Student: The target is a MoaD/ThiS family protein from Gammaproteobacteria.

Target sequence: MTTVTVRIPSPLRSHADGQAELTVSGATVGEILVELARRYPALGQRLLTPEGAVRPYVNLFVGERNLNALAGLDTPLQGGEVISVLPAVAGGQRGKGIRRA

Starting nanobody: QVQLVESGGGLVQPGGSLRLSCAASRSISGATPLGWYRQAPGKERESVASHLYGRLIMYADSVKGRFTISRDNAKNTVYLQMNSLKPEDTAVYYCTTRYKGQGELSWGQGTQVTVSS

The two are predicted to dock like this:
């Protein structure tokens, strides 16, 4: 059984019935996000692009590790992990927004 | 790589309907995304509809309630039902997908949709 805890930042909690944490089943990070989006469509719109990628203004952590340092959405899950959804911060003006400076 | 062939485009009056088809050369079971994009002259290609992991569907705001994406795994075909068409929907429509283990999207050659009175 592969269930994990997803921590929802307070700006997004209204899209998850006010919950700060959700228990979700899935074998990969991508499956977790799709299941979240199925249960909470407004949350899903804030997290995923139409190609199934994470929105650029969102960072995901599996435990202490940024998803970008792992296998991305294909990152396998063993069960019991905590996935944190956090706002992305541009370091020296973010990779998604720095090109405007 | 997969070959994707779009069909079903054409000329239609405003308010009309069209159904686009995208035939894939390989089974689409397990492929994700299964998506439709469009590009109007002088504009950037934009996502129209996307079917993710067989369970999540996303639409562009401009087409919600008018367009429906669907799939037939037995025929290896993805569809886009386009209702209440507007002149703003005029574009070349492309289908796209990615198979498990591939890093990049595969694209069709496109089919023209023209909405004009």
């Amino acid at each position: 059984m592969t269930t994990v805890t997803v921590r929802i930042p307070s700006p997004l909690r209204s899209h998850a019935d006010g919950q700060a944490e959700l228990t979700v089943s899935g074998a990969t990070v991508g499956e977790i996000l799709v299941e979240l989006a199925r249960r909470y469509p407004a949350l899903g719109q804030r997290l995923l692009t139409p190609e199934g990628a994470v929105r650029p203004y969102v960072n995901l952590f599996v435990g202490e590790r940024n998803l970008n340092a792992l296998a991305g959405l294909d990152t396998p899950l063993q069960g019991g992990e905590v996935i944190s959804v956090l706002p992305a911060v541009a370091g020296g003006q973010r990779g998604k927004g720095i090109r405007r400076a | 790589q997969v070959q994707l062939v779009e069909s079903g485009g054409g000329l239609v009056q405003p308010g009309g309907s069209l159904r686009l088809s995208c035939a894939a050369s390989r089974s689409i079971s397990g492929a994700t995304p299964l998506g439709w994009y469009r590009q109007a002259p002088g504009k950037e290609r934009e996502s129209v509809a996307s079917h993710l992991y067989g369970r999540l569907i996303m639409y562009a705001d401009s087409v919600k309630g008018r367009f429906t994406i669907s799939r037939d795994n037995a025929k290896n075909t993805v569809y886009l039902q386009m209702n209440s068409l507007k002149p703003e929907d005029t574009a070349v429509y492309y289908c796209t997908t990615r198979y498990k283990g591939q890093g990049e999207l595969s694209w069709g050659q496109g089919t023209q949709v023209t909405v004009s009175s």

All structures and binding effects here are model predictions, not experimental findings.

How does binding shift with P33A, in CDR1, numbering each chain sequentially?

Tutor: Predicted binding shifts upward, and P33A becomes the baseline. The binder's Pro33 rests against target Glu51, whereas alanine has no steady contact. Elsewhere, binder Arg55 gains a salt bridge to target Glu31 and binder Gly101 a backbone hydrogen bond to target Asp74, while binder Ser50 stops packing against target Pro50. The benefit may therefore be indirect.

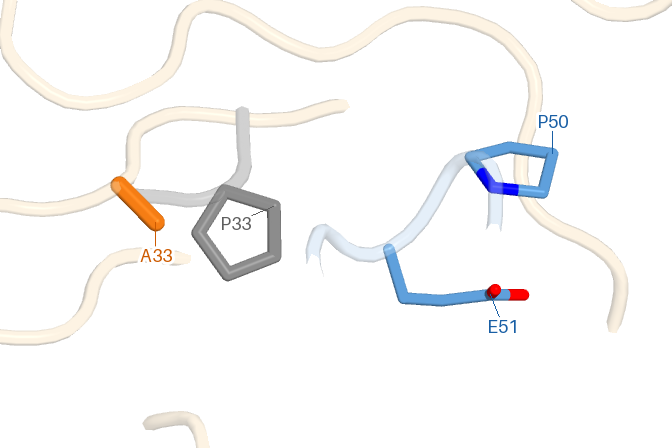
P33A near target Pro50 and Glu51, with the old side chain gray, the new one orange and target residues blue. In every panel, a dashed line is a polar contact in that particular model; the description keeps to bonds found in a majority of the models.

Student: How does L52G, in CDR2, affect the bound state?

Tutor: The modelled complex is greatly destabilised, so leucine stays. Binder Leu52 packs against target Val34 and Gly52. Glycine removes that hydrophobic side chain, and no reliable pose emerges.

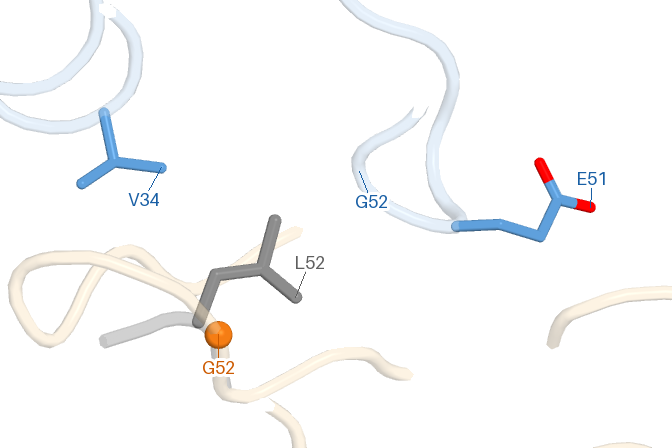
L52G laid onto the earlier design's pose, with target Val34, Glu51 and Gly52.

Student: Does the G30N variant, in CDR1, bind more tightly than the baseline?

Tutor: No, predicted binding is essentially unchanged, and the mutation is dropped. Neither glycine nor asparagine at this binder position steadily touches the target.

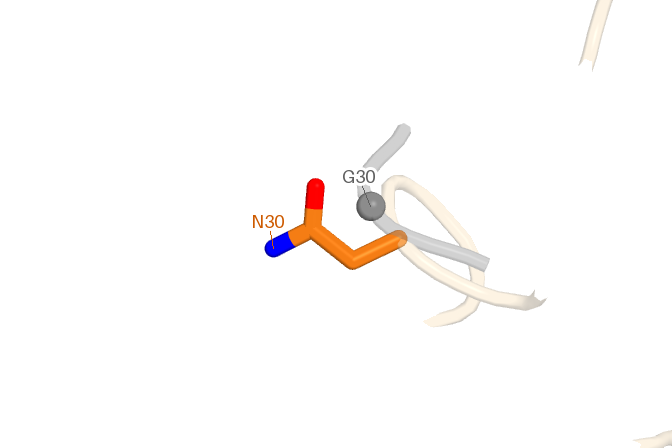
G30N, with no target residue close enough to be drawn.

Student: Does L56H, in CDR2, leave the target bound more firmly?

Tutor: No, less firmly in the prediction, so leucine stays. Binder Leu56 lies against Val34, Ala37 and Arg38 on a target helix. Histidine leaves the pose uncertain, perhaps because its polar ring suits this largely nonpolar patch poorly.

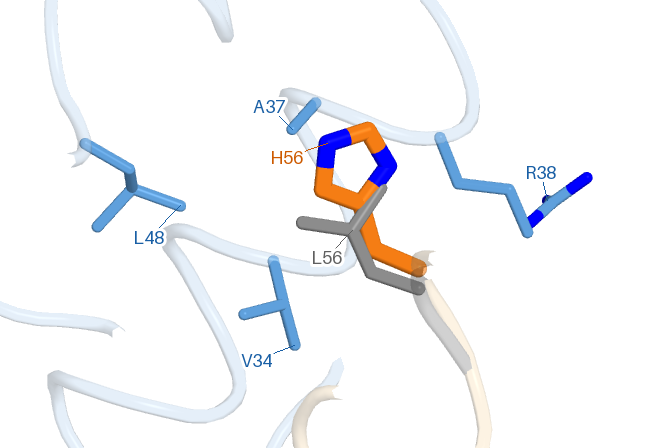
L56H with target Val34, Ala37, Arg38 and Leu48.

Student: Which way does binding move with Y53V, in CDR2?

Tutor: Sharply downward in the model, so tyrosine remains. Binder Tyr53 covers Gly30, Glu31 and Val34 on the same target helix. Valine is probably too short to span them, and the binder cannot be placed with confidence.

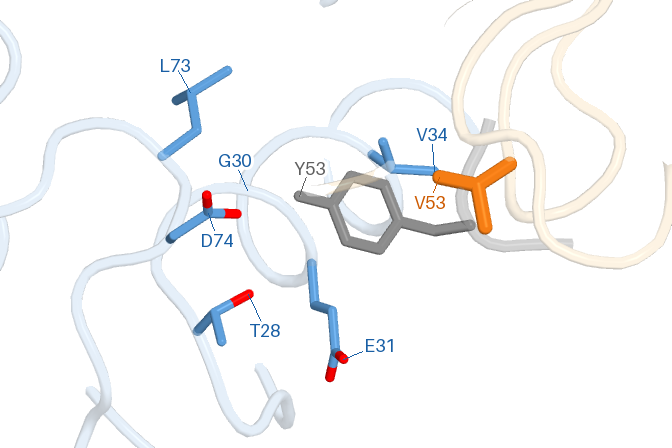
Y53V with target residues including Gly30, Glu31 and Val34.

Student: What does L52N do to the bound state?

Tutor: It is predicted to be destabilised, and the baseline stands. No dependable pose replaces leucine's packing against target Val34 and Gly52. Asparagine is similar in size but polar, which suggests that hydrophobic character matters here.

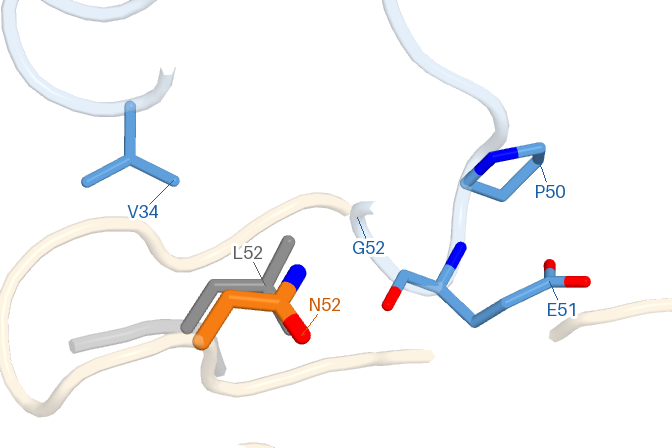
L52N with target Val34, Pro50, Glu51 and Gly52.

Student: Does Y53L+R55W bind more tightly?

Tutor: No, computed binding is far weaker, and neither mutation is kept. In the baseline, binder Tyr53 covers the target helix, while its CDR2 neighbour Arg55 forms salt bridges with target Glu31 and Glu35 and leans on Val34. The variant has no trustworthy pose, and this step cannot divide the blame.

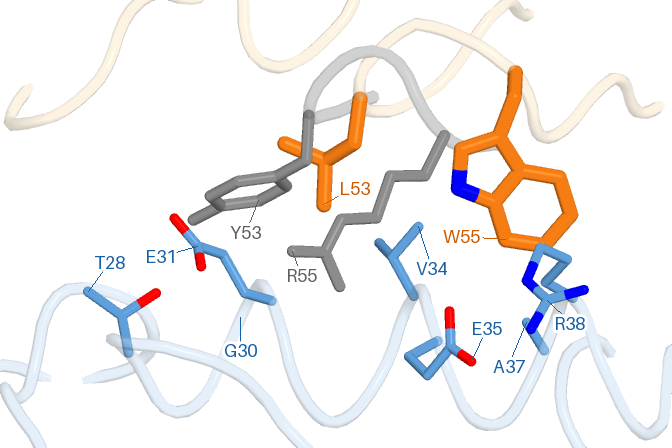
Y53L+R55W with target residues including Gly30, Glu31, Val34 and Glu35.

Student: Is the target held more firmly with A33I+G103S?

Tutor: No, about as firmly in the model, so both are dropped. Binder Ile33 only grazes target Glu51, and CDR3 position 103 has no steady contact before or after. Binder Arg98 gains a salt bridge to target Asp74, without evident benefit.

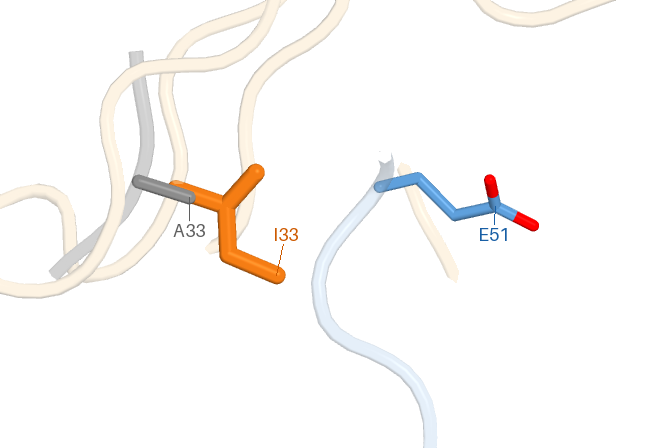
A33I with target Glu51.

Student: How does binding shift, if at all, with L52R?

Tutor: Predicted binding drops steeply, so leucine stays. Arginine brings a long, charged side chain to the spot against target Val34 and Gly52, and the pose becomes uncertain. Like glycine and asparagine, it presumably cannot reproduce leucine's nonpolar fit.

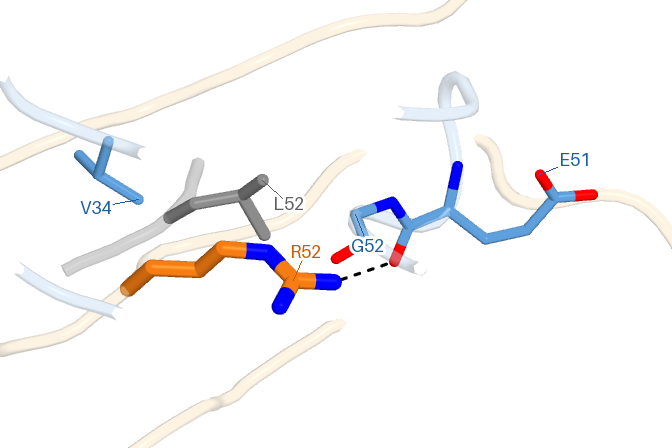
L52R with target Val34, Glu51 and Gly52.

Student: How would you characterise the bound state with R55Y+G101P?

Tutor: Strongly destabilised in the prediction, so the baseline stands. Tyrosine lacks the charge that pairs binder Arg55 with target Glu31 and Glu35. Proline restricts the CDR3 backbone and removes its amide hydrogen where binder Gly101 bonds to target Asp74. Either could hurt, and there is no reliable pose to inspect.

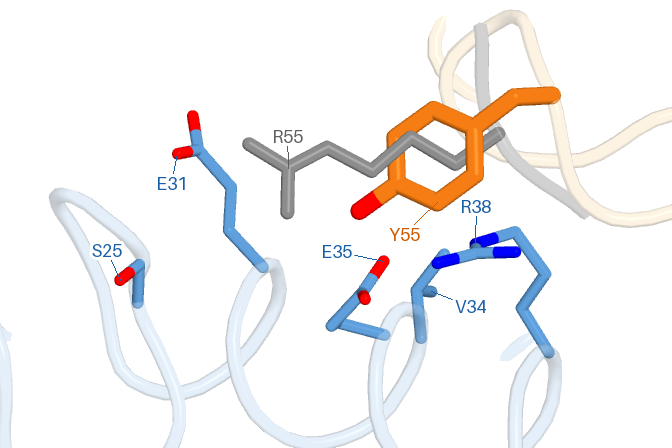
R55Y with target residues including Glu31, Val34 and Glu35.

Student: Does K100F+E104R, in CDR3, tighten binding?

Tutor: No, expected binding is about the same, and neither is kept. Binder Phe100 packs against target Asp74, which lysine only brushes, while binder position 104 still has no steady contact. Binder Arg98 again gains a salt bridge to Asp74, so added contacts need not mean improvement.

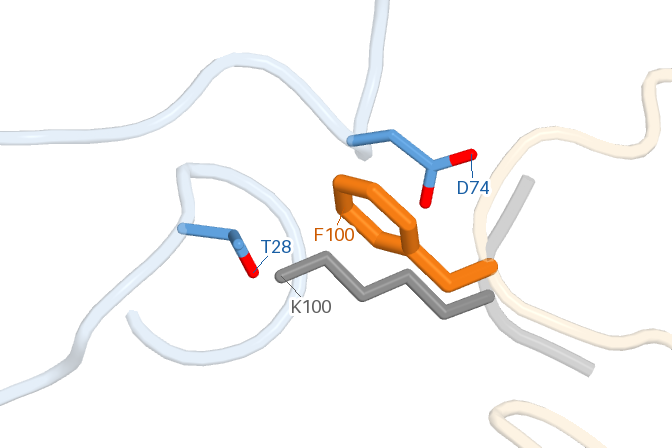
K100F with target Thr28 and Asp74.

Student: Does A33Y leave the target bound more firmly?

Tutor: Yes, more firmly in the model, and it joins the baseline. Binder Tyr33 packs against target Glu51, where alanine has no steady contact. The broad ring plausibly gives that loop residue a surface to rest on.

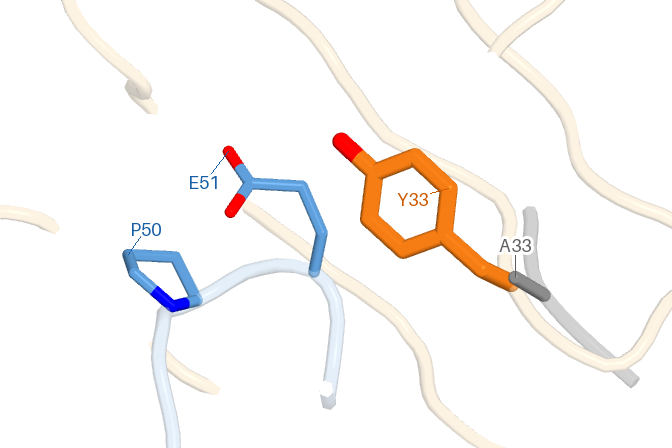
A33Y with target Pro50 and Glu51.

Student: How does binding shift with K100M?

Tutor: It shows no clear predicted shift, so the baseline is unchanged. Binder Lys100 skims target Thr28 and Asp74. Methionine packs against Asp74, but that alone brings no evident gain.

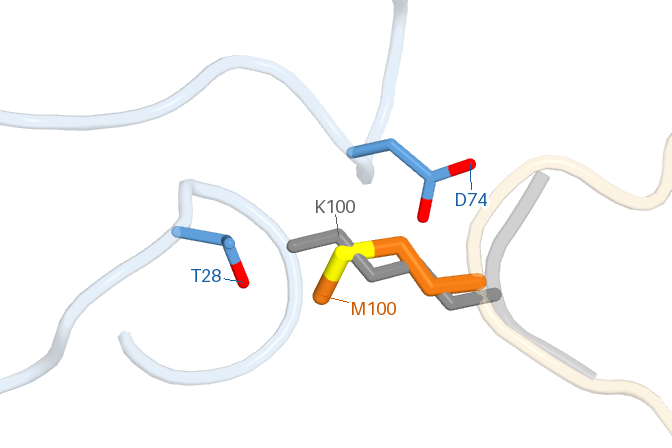
K100M with target Thr28 and Asp74.

Student: What is the impact of Y33H on the bound state?

Tutor: The computed complex is destabilised, so tyrosine stays. Histidine still packs against target Glu51 and adds a hydrogen bond to its backbone. However, binder Tyr37 and Leu105 lose their packing on Glu51, and binder Arg98 loses its bond to that residue's backbone. Tyrosine seems to support the surrounding cluster better.

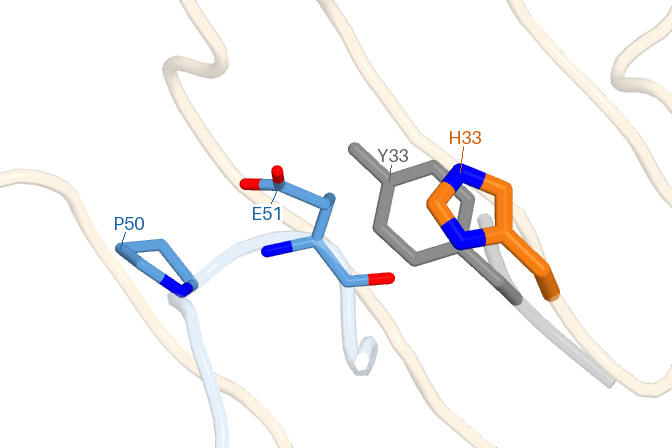
Y33H with target Pro50 and Glu51.

Student: Does R55K+K100M bind more tightly than the baseline?

Tutor: Yes, it is predicted to, and both mutations are carried forward. Binder Met100 packs against target Asp74. Binder Lys55 gives up arginine's salt bridges and only lightly touches target Val34, Glu35 and Arg38. Since K100M alone changes little, R55K appears to matter, by itself or in combination. The contacts do not explain why.

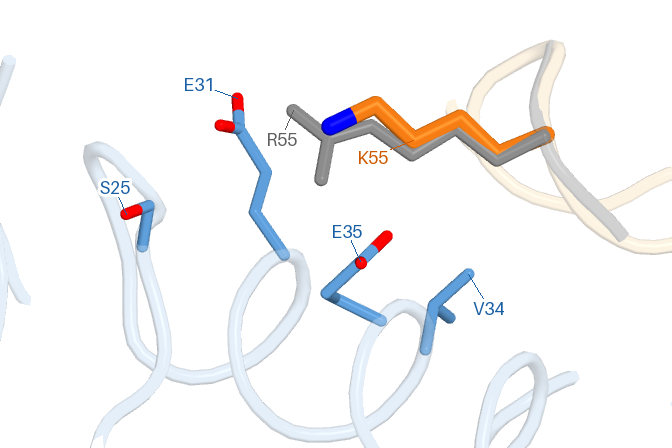
R55K with target Ser25, Glu31, Val34 and Glu35.

Student: Is the target held more firmly with L56I?

Tutor: No, less firmly in the model, so leucine remains. Isoleucine meets the same target residues, Val34, Ala37 and Arg38. Binder Lys55 gains packing on Val34 and a salt bridge to target Glu35, but binder Leu52 loses Val34. Branching nearer the backbone may disturb that neighbouring fit.

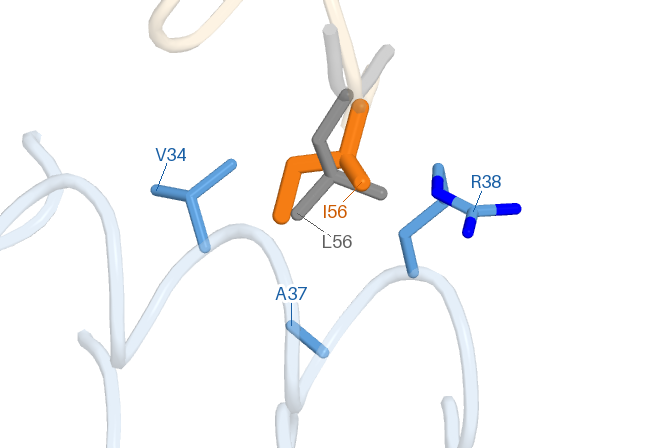
L56I with target Val34, Ala37 and Arg38.

Student: Which way does binding move with S50K, in CDR2?

Tutor: Far downward in the prediction, so serine stays. Binder Ser50 hydrogen-bonds to the backbone of target Pro50. Lysine is probably too long for that close approach, and no convincing pose remains.

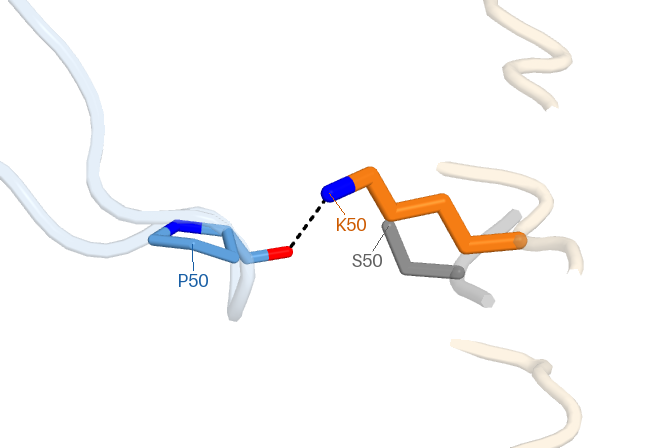
S50K with target Pro50.

Student: How does Q102N, in CDR3, affect the bound state?

Tutor: The modelled complex is stabilised, and Q102N enters the baseline. Binder Gln102 hardly reaches target Asp74. Asparagine hydrogen-bonds to the backbones of target Ala71 and Leu73, packs against Gly72, and bonds to Asp74 through both backbone and side chain. The shorter side chain apparently puts its amide where this loop can meet it.

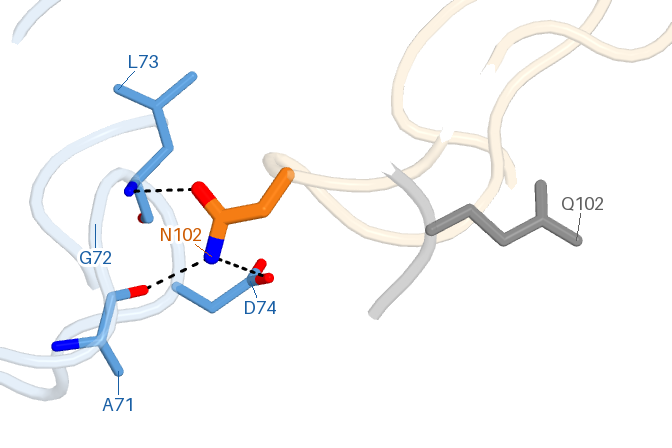
Q102N, the old binder laid onto the new pose, with target Ala71, Gly72, Leu73 and Asp74.

Student: Does G101R bind more tightly?

Tutor: No, predicted binding is far weaker, so glycine stays. Arginine packs against target Leu73 and forms a salt bridge with Asp74, replacing glycine's backbone hydrogen bond. Binder Lys55 and Met58 gain packing on target Val34 and Gln45, but binder Tyr37, Leu52 and Tyr53 lose theirs on target Glu51, Val34 and Gly30, respectively. Accommodating arginine may shift the whole binder.

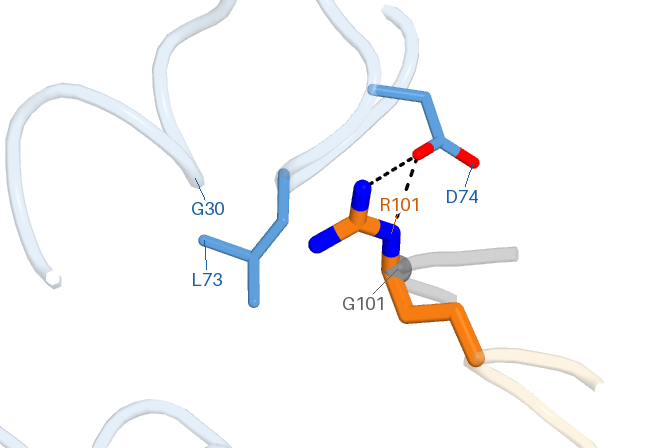
G101R with target Gly30, Leu73 and Asp74.

Student: Which design is best overall?

Tutor: The one carrying P33Y+R55K+K100M+Q102N. It is predicted to bind far better than the start, with a confidently modelled interface.

Final sequence: QVQLVESGGGLVQPGGSLRLSCAASRSISGATYLGWYRQAPGKERESVASHLYGKLIMYADSVKGRFTISRDNAKNTVYLQMNSLKPEDTAVYYCTTRYMGNGELSWGQGTQVTVSS

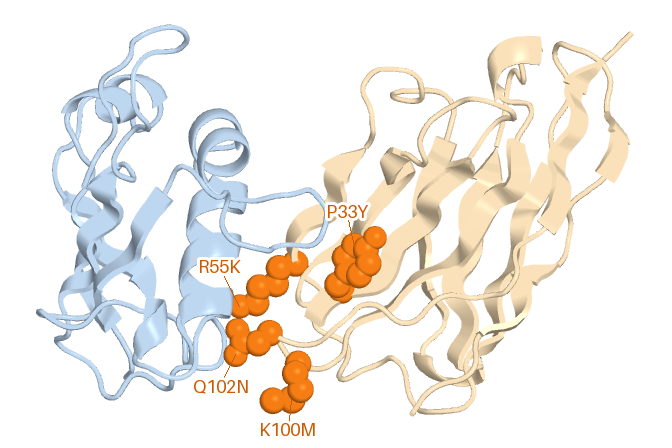
The final complex, target pale blue and binder pale orange, with side chains that differ from the start as orange spheres.

Student: What does this target want from a binder?

Tutor: The predictions favour a grip on three patches. Against the target helix around Val34, they favour binder Leu52, Tyr53 and Leu56, whose hydrophobic shapes seem closely matched to it. Nearby, they prefer lysine to arginine at binder position 55, at least alongside Met100.

Around target Pro50 and Glu51, they favour a broad tyrosine ring at binder position 33, supported by Tyr37, Arg98 and Leu105. A small, hydrogen-bonding Ser50 on the binder meets the proline, along with Ser47 and Met58.

Along the target loop from Ala71 to Asp74, they favour the binder's compact Gly101 and the short amide of Asn102.

They disfavour glycine or polar residues at binder position 52, valine at 53, histidine at 33 or 56, isoleucine at 56, and long, charged side chains at 50 or 101. An extra salt bridge appears to be a poor trade when established packing is lost.